# An antibody Fv against the strand and helix surface of an S4 domain protein

The binder covered a run of strands, a short helix and adjoining loops, where hydrophobic side chains lay among arginines and glutamates. This surface belonged to an RNA-binding S4 domain-containing protein from an unclassified Sphingomonas.

Target: MRLDRYLHCIRLVKSRTLAQALIEGGHVRVDRKRVAKTSEDVRVGSIIALPLHGQVRVIEVLVLPLRRGPPAEARTCYAERIEPPQNANVSQQRLAD

Starting Fv: VH: QVQLVQSGAEVKKPGSSVKVSCKASGGIFKLFLISWVRQAPGQGLEWMGWIIPLHGATNYAQKFQGRVIITADESSNTAYMELNSLKSEDTAVYYCAKTAISSSSSSSEEDYLYFDIWGQGTMVTVSS VL: DIVLTQTPLSLPVSLGDQASISCRSSQSQYYGGIYYFIHWYLQKPGQSPKLLIYKDSNRASGVPDRFSGSGSGTDFTLKISRVEAEDLGVYFCSQAGGRPRYTFGAGTKLELK

Structure prediction before any mutation:
């Protein structure tokens, strides 16, 4: 599934255009690799790190949805992961990789 | 208050199949993540797989891939675990369990890390 | 696959003793830049497991303060400051997010001498 479509369908980003801009900004990672291609393939089990609202969020893909559904349904498609407790250095290391 | 109630004990012959049910009450069943975990007599716990009822999406432990089928029926708030080609080493208590999830989509709380609600268990005995 | 090794497998105690149970992970808690928590469950005789400690050190609702969890990296400990009769049973550590998705230790049986 395309990364831009996935981020929109799970309601992390309001529109597909905004998802594309976020990805092209160069601060999104999939499985520890920096990605800029908005069509980057996302699979169940992929780990996505992205900057949202001034924070780095790390999610694991659980379900590839067919459509952008209501918030409660979208929430079941991914699992939130916590940044390491030694904040910027470890988070920066993951994002830099 | 969420509760999980399982079907009764079963005795099965080698080579047959078993289907254990897990009925949820309280909460919104279709949004749960329901896992199946087994415990052989005097042994530890072993995760078998999960289902998210809303999507019908399943994930199986590699050991059980091809033998286990986990399903859900939203109309009855019931999850099922079917184990095929039974062997004597499949004799165990089978539990369903619900994971804890964040109540907010913007939360920094981690999801699906631990089992907060367990069923009472279902003994499955496989013997000739 | 991730393996959780619990020691001891059997822990005989007298009531009022301090008890300590170890859980060692074959994988660092910081795997792939993600923090993987350890959780603890208590299974009393004839019962299903119940959550005791989550996210390394947090007590579940209704769990007395005589229970504490600690550790980091690969080494984790559950301590009971003063064992009571209701504490008897099998203790399991658990970790999520590895392969398999959920891993349990083999268990530690807390029993009377």

Every structure and every effect on binding described here was computed, not measured. Binder residues carry H: or L: for the heavy or light chain, and target residues have no prefix. Numbering is sequential along each chain, without an antibody scheme. A script made each variant from the incumbent, the best design so far, and mutations were carried forward only when a variant replaced it.

## The heavy-chain loops and CDR-L1

Variant 1 changed H:leucine 31 to lysine and L:tyrosine 35 to aspartate. The leucine had rested on Ala72 and Thr76 in the helix, while the tyrosine grazed Ile82, Pro84 and Pro85. Predicted binding was greatly reduced. Neither replacement made a firm contact, the pose shifted, and L:Ile34 and L:Phe37 lost their packing. Charges probably suited these largely nonpolar spots poorly.

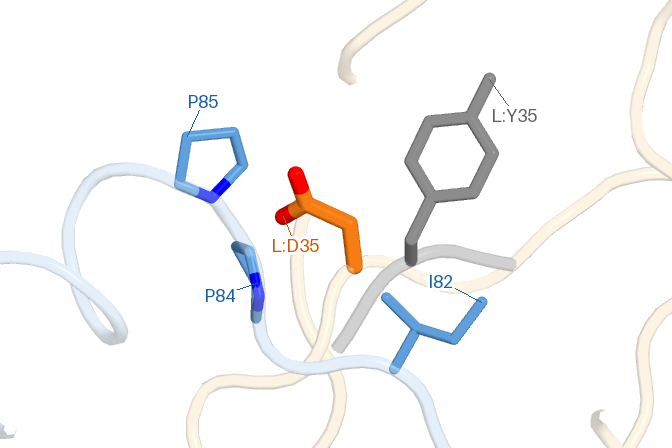
L:tyrosine 35 to aspartate near Ile82, Pro84 and Pro85, with the old side chain gray, the new orange and the target blue. Dashes in these pictures mark polar contacts in a single prediction; the description keeps to bonds found in a majority of the models.

Variant 2 took H:glutamate 109 to arginine and L:tyrosine 30 to tryptophan. The glutamate had brushed Glu80, and the tyrosine lay against Pro84 and Pro85. It ranked higher and became the incumbent. The tryptophan kept both prolines and reached Gln93, while the arginine lightly touched Gln55, Arg57 and Glu80. Either the larger ring or the charge reversal beside Glu80 may have helped.

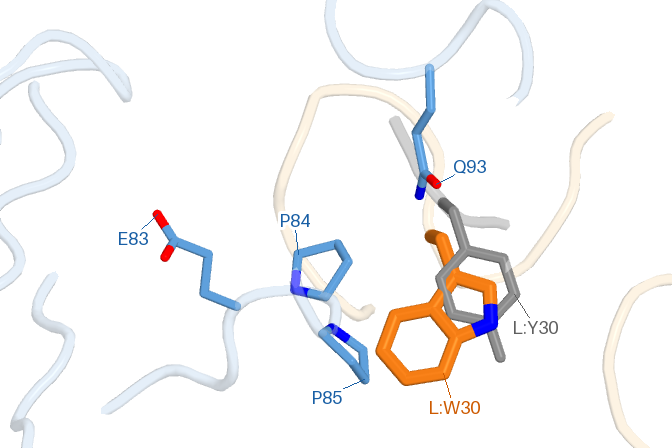
L:tyrosine 30 to tryptophan, with Pro84, Pro85 and Gln93.

Variant 3 returned L:tryptophan 30 to tyrosine at that proline patch and changed L:isoleucine 34 to leucine, where the side chain met Ile47 and Arg81. Predicted binding improved, making this the incumbent. The tyrosine held Pro84, and the leucine kept the isoleucine's partners. Elsewhere, H:Ile52 settled on Leu62 and H:Arg109 on Arg57. Leucine's shape plausibly fitted better, though its effect was not isolated.

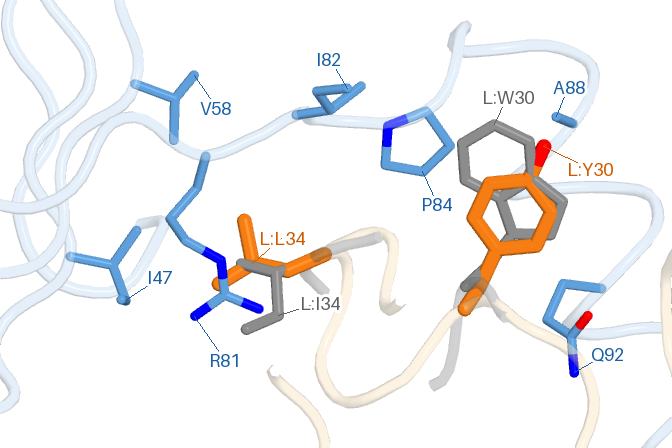
L:tryptophan 30 to tyrosine and L:isoleucine 34 to leucine, with Ile47, Arg81 and Pro84.

Variant 4 paired H:serine 103 to phenylalanine with L:glycine 32 to aspartate, at positions that had skimmed Arg75 and Arg32, respectively. It ranked lower. The ring lay against Arg75 and the aspartate formed a salt bridge with Arg32, so the contacts did not explain the result.

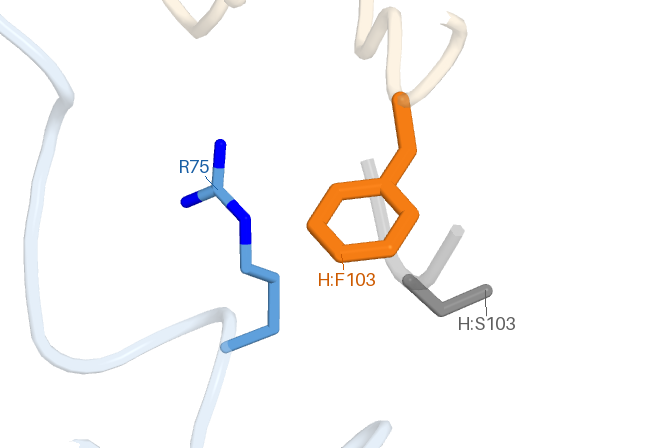
H:serine 103 to phenylalanine beside Arg75, with the old binder overlaid on the new pose.

## Around Leu62, the helix and Ile47

Variant 5 changed H:leucine 31 to histidine and H:isoleucine 52 to serine. The leucine had covered Ala72, Glu73 and Thr76, and the isoleucine Leu62. By the model, it was far less likely to bind. Both replacements made only glancing contacts, suggesting a loss of hydrophobic packing that new contacts from H:His55 and H:Ala57 could not repay.

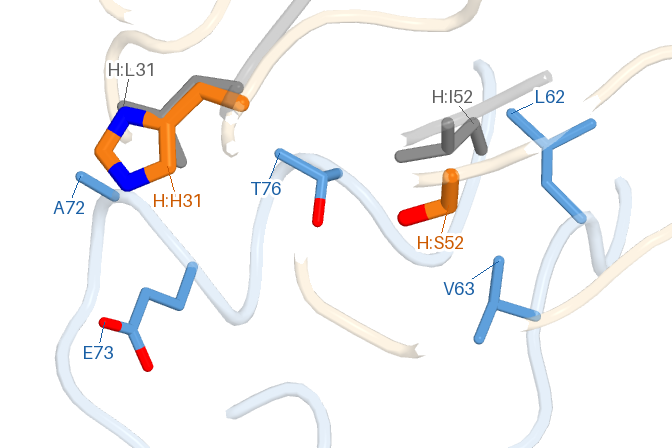
H:leucine 31 to histidine and H:isoleucine 52 to serine, with Leu62, Val63, Ala72 and Thr76.

Variant 6 combined H:isoleucine 52 to proline, at the Leu62 contact, with H:serine 102 to glutamate, where the backbone had hydrogen-bonded to Arg75. It ranked far lower. The proline met Val63 instead, and the glutamate scarcely reached Arg75. Losing both original contacts probably mattered, and proline may have strained the loop.

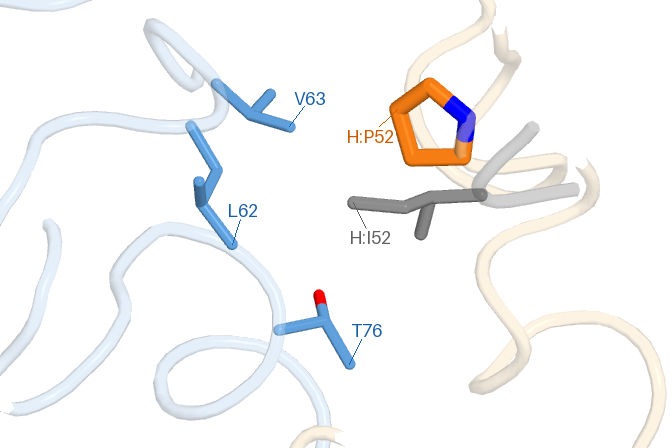
H:isoleucine 52 to proline, with Leu62, Val63 and Thr76.

In variant 7, H:serine 102 to aspartate accompanied L:leucine 34 to asparagine. The serine had bonded to Arg75, and the leucine leaned on Ile47 and Arg81. Predicted binding fell sharply. The aspartate had no stable partner and the asparagine only faint contacts. Although close to leucine in size, a polar amide was probably a poor match for Ile47.

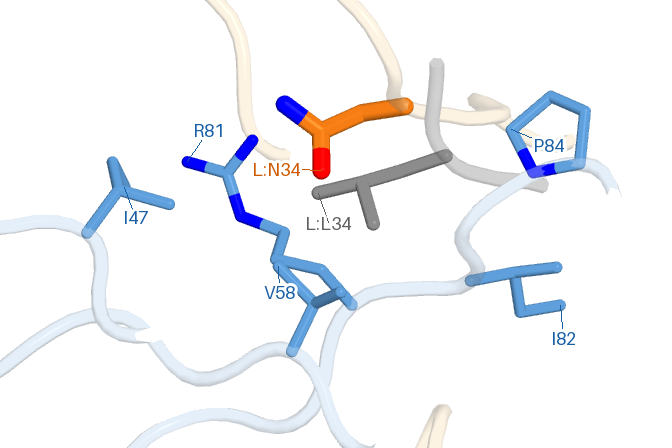
L:leucine 34 to asparagine, with Ile47, Val58 and Arg81.

Variant 8 changed H:isoleucine 52 to glutamine and L:tyrosine 35 to arginine. The isoleucine had touched Leu62, while the tyrosine held Ile82 through packing and a backbone hydrogen bond. It ranked far below the incumbent. The glutamine moved to Val63 and Thr76, hydrogen-bonding to the latter, and the arginine kept the Ile82 contacts and added a backbone bond to Arg81. Extra hydrogen bonds apparently could not replace the nonpolar side chains.

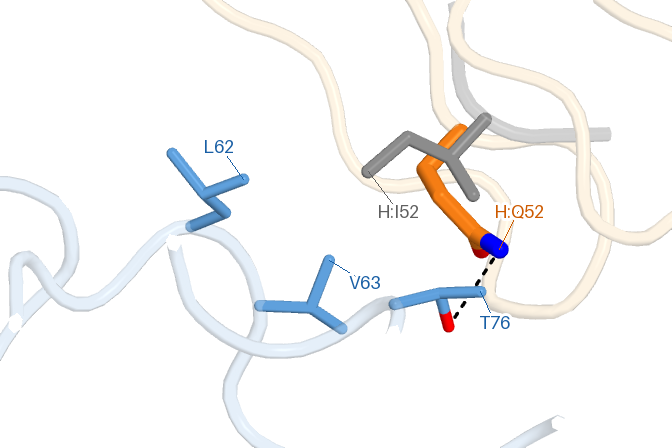
H:isoleucine 52 to glutamine, with Leu62, Val63 and Thr76.

Variant 9 took H:leucine 54 to phenylalanine, against Glu73, and L:leucine 34 to serine, against Ile47 and Arg81. Modelled binding was much reduced. The phenylalanine stayed on Glu73, while the serine hydrogen-bonded to Arg81 but gave up Ile47. That gap, along with H:Ile52 leaving Leu62, was a likely cost.

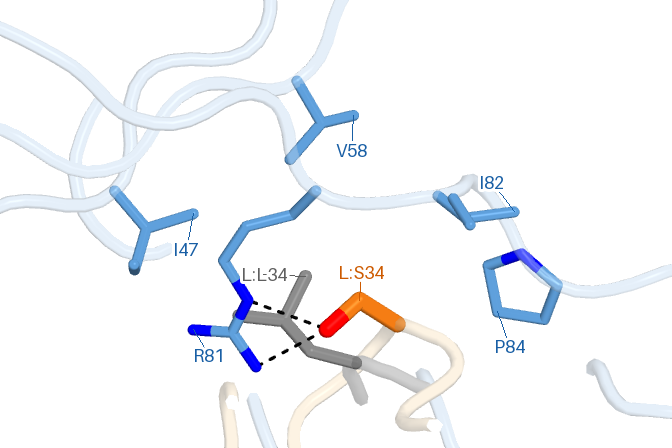
L:leucine 34 to serine, with Ile47, Val58 and Arg81.

Variant 10 changed L:glycine 32 to aspartate, at the fringe near Arg32, and L:leucine 34 to threonine, on Ile47 and Arg81. The model made it far less likely to bind. Neither new residue held a contact, and the pose shifted, with H:Leu31 losing Thr76. Threonine may have been too short and polar to anchor CDR-L1.

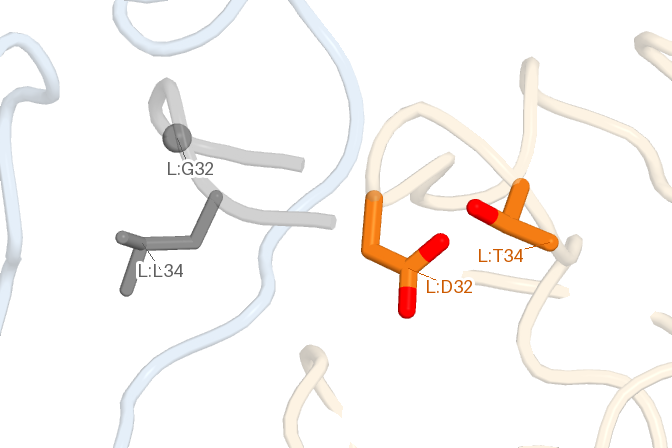
L:glycine 32 to aspartate and L:leucine 34 to threonine, with the old binder overlaid on the new pose and no target residue near enough to draw.

## The CDR3 loops and their neighbours

Variant 11 changed H:leucine 54 to asparagine and H:aspartate 111 to glutamate. The leucine had rested on Glu73. The aspartate had formed a salt bridge with Arg75, lain against Ala79 and Glu80, and bonded to the Glu80 backbone. Predicted binding was reduced. The asparagine kept Glu73 and bonded to Thr76, but the glutamate retained only packing against Glu80. Its extra carbon probably disrupted a closely fitted network.

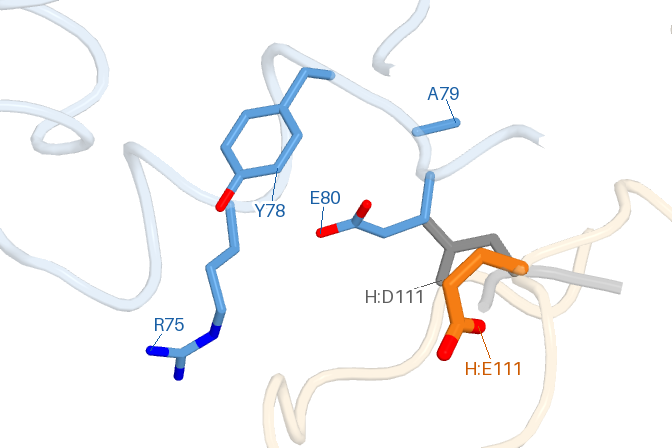
H:aspartate 111 to glutamate, with Arg75, Ala79 and Glu80.

Variant 12 paired H:glutamate 110 to threonine with L:proline 100 to leucine. The glutamate had lain on Ile82, and the proline had no steady partner. It ranked higher and took over as incumbent. In a shifted pose, the threonine hydrogen-bonded to the backbones of Arg75 and Tyr78, while the leucine and H:Tyr112 covered Leu62 and Ala79. These gains apparently outweighed losing the H:Asp111 salt bridge and the packing of H:Trp50 and H:Ile52 against Leu62.

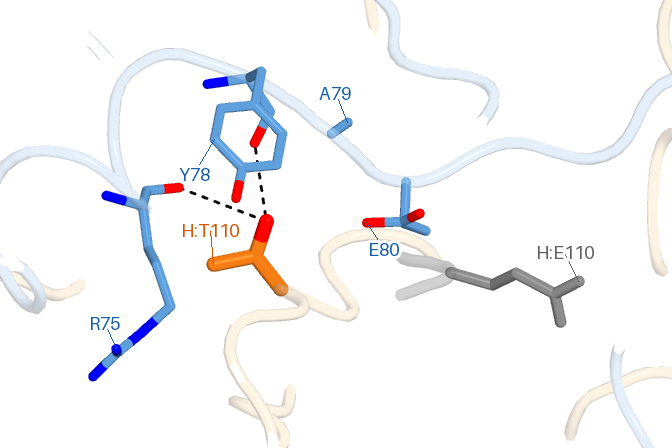
H:glutamate 110 to threonine near Arg75 and Tyr78, with the old binder overlaid on the new pose.

Variant 13 changed H:leucine 54 to phenylalanine and H:serine 108 to proline, which had sat against Glu73 and Arg75, respectively. It was less likely to bind, by the model. The phenylalanine kept Glu73, but the proline only grazed Arg75. A stiffer CDR-H3 or the bulkier ring could have been responsible.

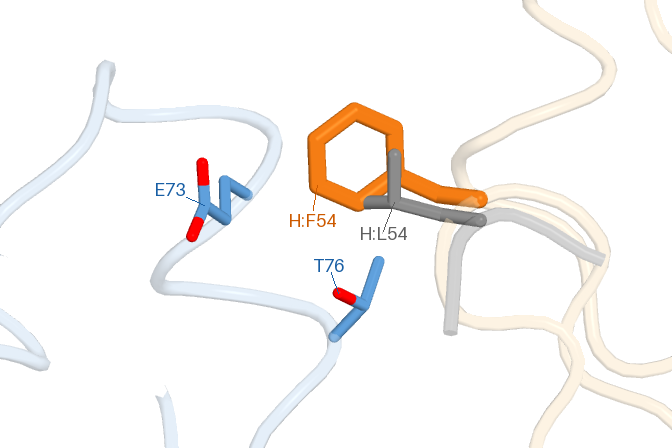
H:leucine 54 to phenylalanine, with Glu73 and Thr76.

Variant 14 took L:tyrosine 36 to phenylalanine and L:glycine 98 to alanine. Both had brushed Arg81, and the glycine also Glu60. Predicted binding was essentially unchanged, and the incumbent stayed. Those light contacts persisted, although L:Arg99 left Gly45. Small changes seemed tolerable at these marginal positions.

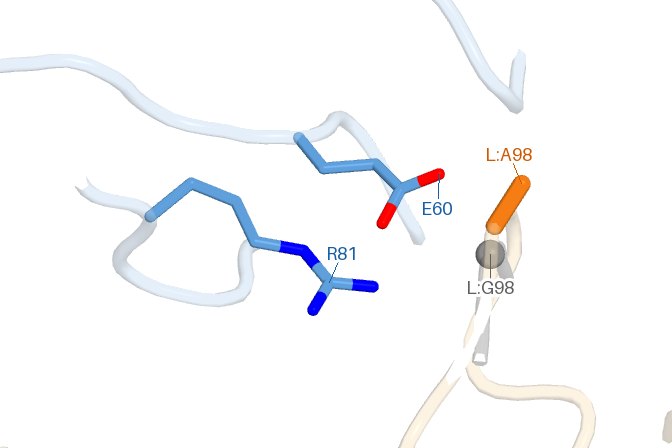
L:glycine 98 to alanine, with Glu60 and Arg81.

Variant 15 changed L:tyrosine 35 to lysine and L:arginine 99 to aspartate. The tyrosine had held Ile82, while the arginine lay on Gly45 and bonded through its backbone to Glu60. It ranked lower. The pose moved, the lysine had no stable contact, and L:Leu34 lost Ile47. The aspartate kept the backbone bond but put a negative charge beside Glu60, probably adding repulsion to the lost packing.

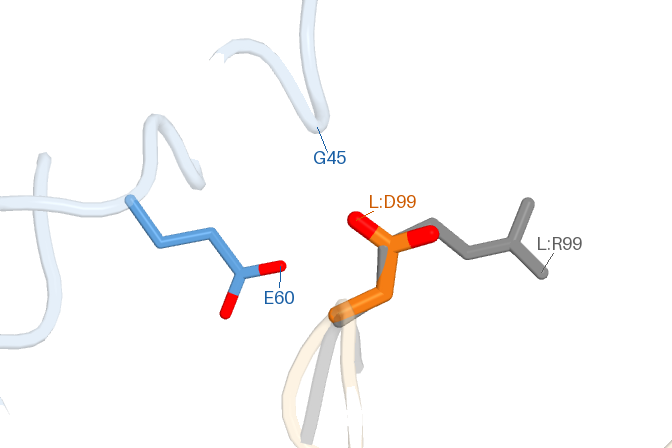
L:arginine 99 to aspartate, with Gly45 and Glu60.

Variant 16 combined H:isoleucine 52 to tyrosine with L:glycine 98 to asparagine. The isoleucine by then only skimmed Leu62, Val63 and Thr76, as the glycine did Glu60 and Arg81. Predicted binding dropped steeply. The tyrosine pressed on Thr76 and the asparagine gained nothing, while H:Thr110 lost its Arg75 bond, H:Tyr112 left Leu62 and L:Leu100 left Ala79. Added bulk may have unseated these central contacts.

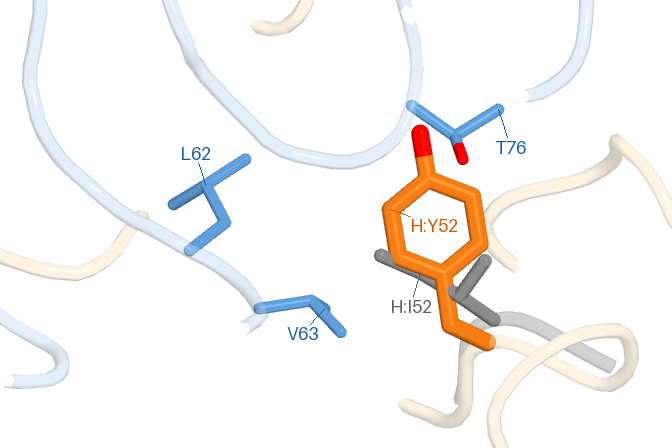
H:isoleucine 52 to tyrosine, with Leu62, Val63 and Thr76.

## The whole interface

Variant 12 was the best overall, ranking far above the start with a confidently predicted interface. It carried H:glutamate 109 to arginine, H:glutamate 110 to threonine, L:isoleucine 34 to leucine and L:proline 100 to leucine.

Final Fv: VH: QVQLVQSGAEVKKPGSSVKVSCKASGGIFKLFLISWVRQAPGQGLEWMGWIIPLHGATNYAQKFQGRVIITADESSNTAYMELNSLKSEDTAVYYCAKTAISSSSSSSRTDYLYFDIWGQGTMVTVSS VL: DIVLTQTPLSLPVSLGDQASISCRSSQSQYYGGLYYFIHWYLQKPGQSPKLLIYKDSNRASGVPDRFSGSGSGTDFTLKISRVEAEDLGVYFCSQAGGRLRYTFGAGTKLELK

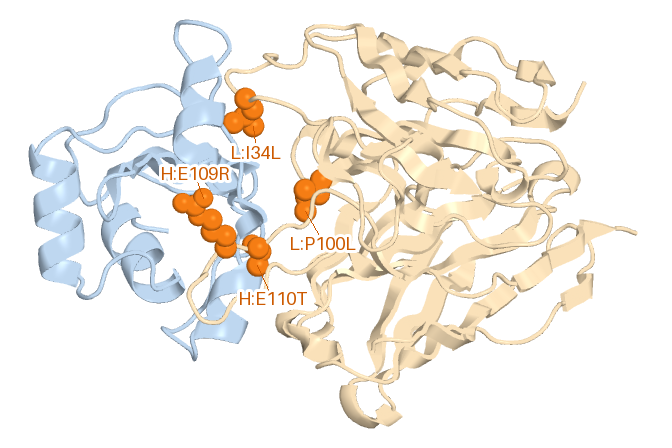
The final complex, with the target pale blue, the binder pale orange and side chains that differ from the start as orange spheres.

The predictions favored nonpolar cover across this surface: L:Leu34 on Ile47 and Arg81, H:Leu31 and H:Leu54 on the helix, L:Leu100 and H:Tyr112 on Leu62 and Ala79, and the aromatic L:Tyr35 and L:Phe37 on Ile82. The favored polar contacts included H:Thr110 bonding to the target backbone and H:Arg109 forming a salt bridge with Glu80.

Mutations came in pairs, so individual preferences remained inferences. The predictions argued against polar replacements for H:Leu31 or L:Leu34, charges in place of L:Tyr35, and acids in place of H:Ser102, L:Gly32 or L:Arg99. They also favored keeping H:Ile52, and preserving existing hydrophobic packing over trading it for an extra hydrogen bond.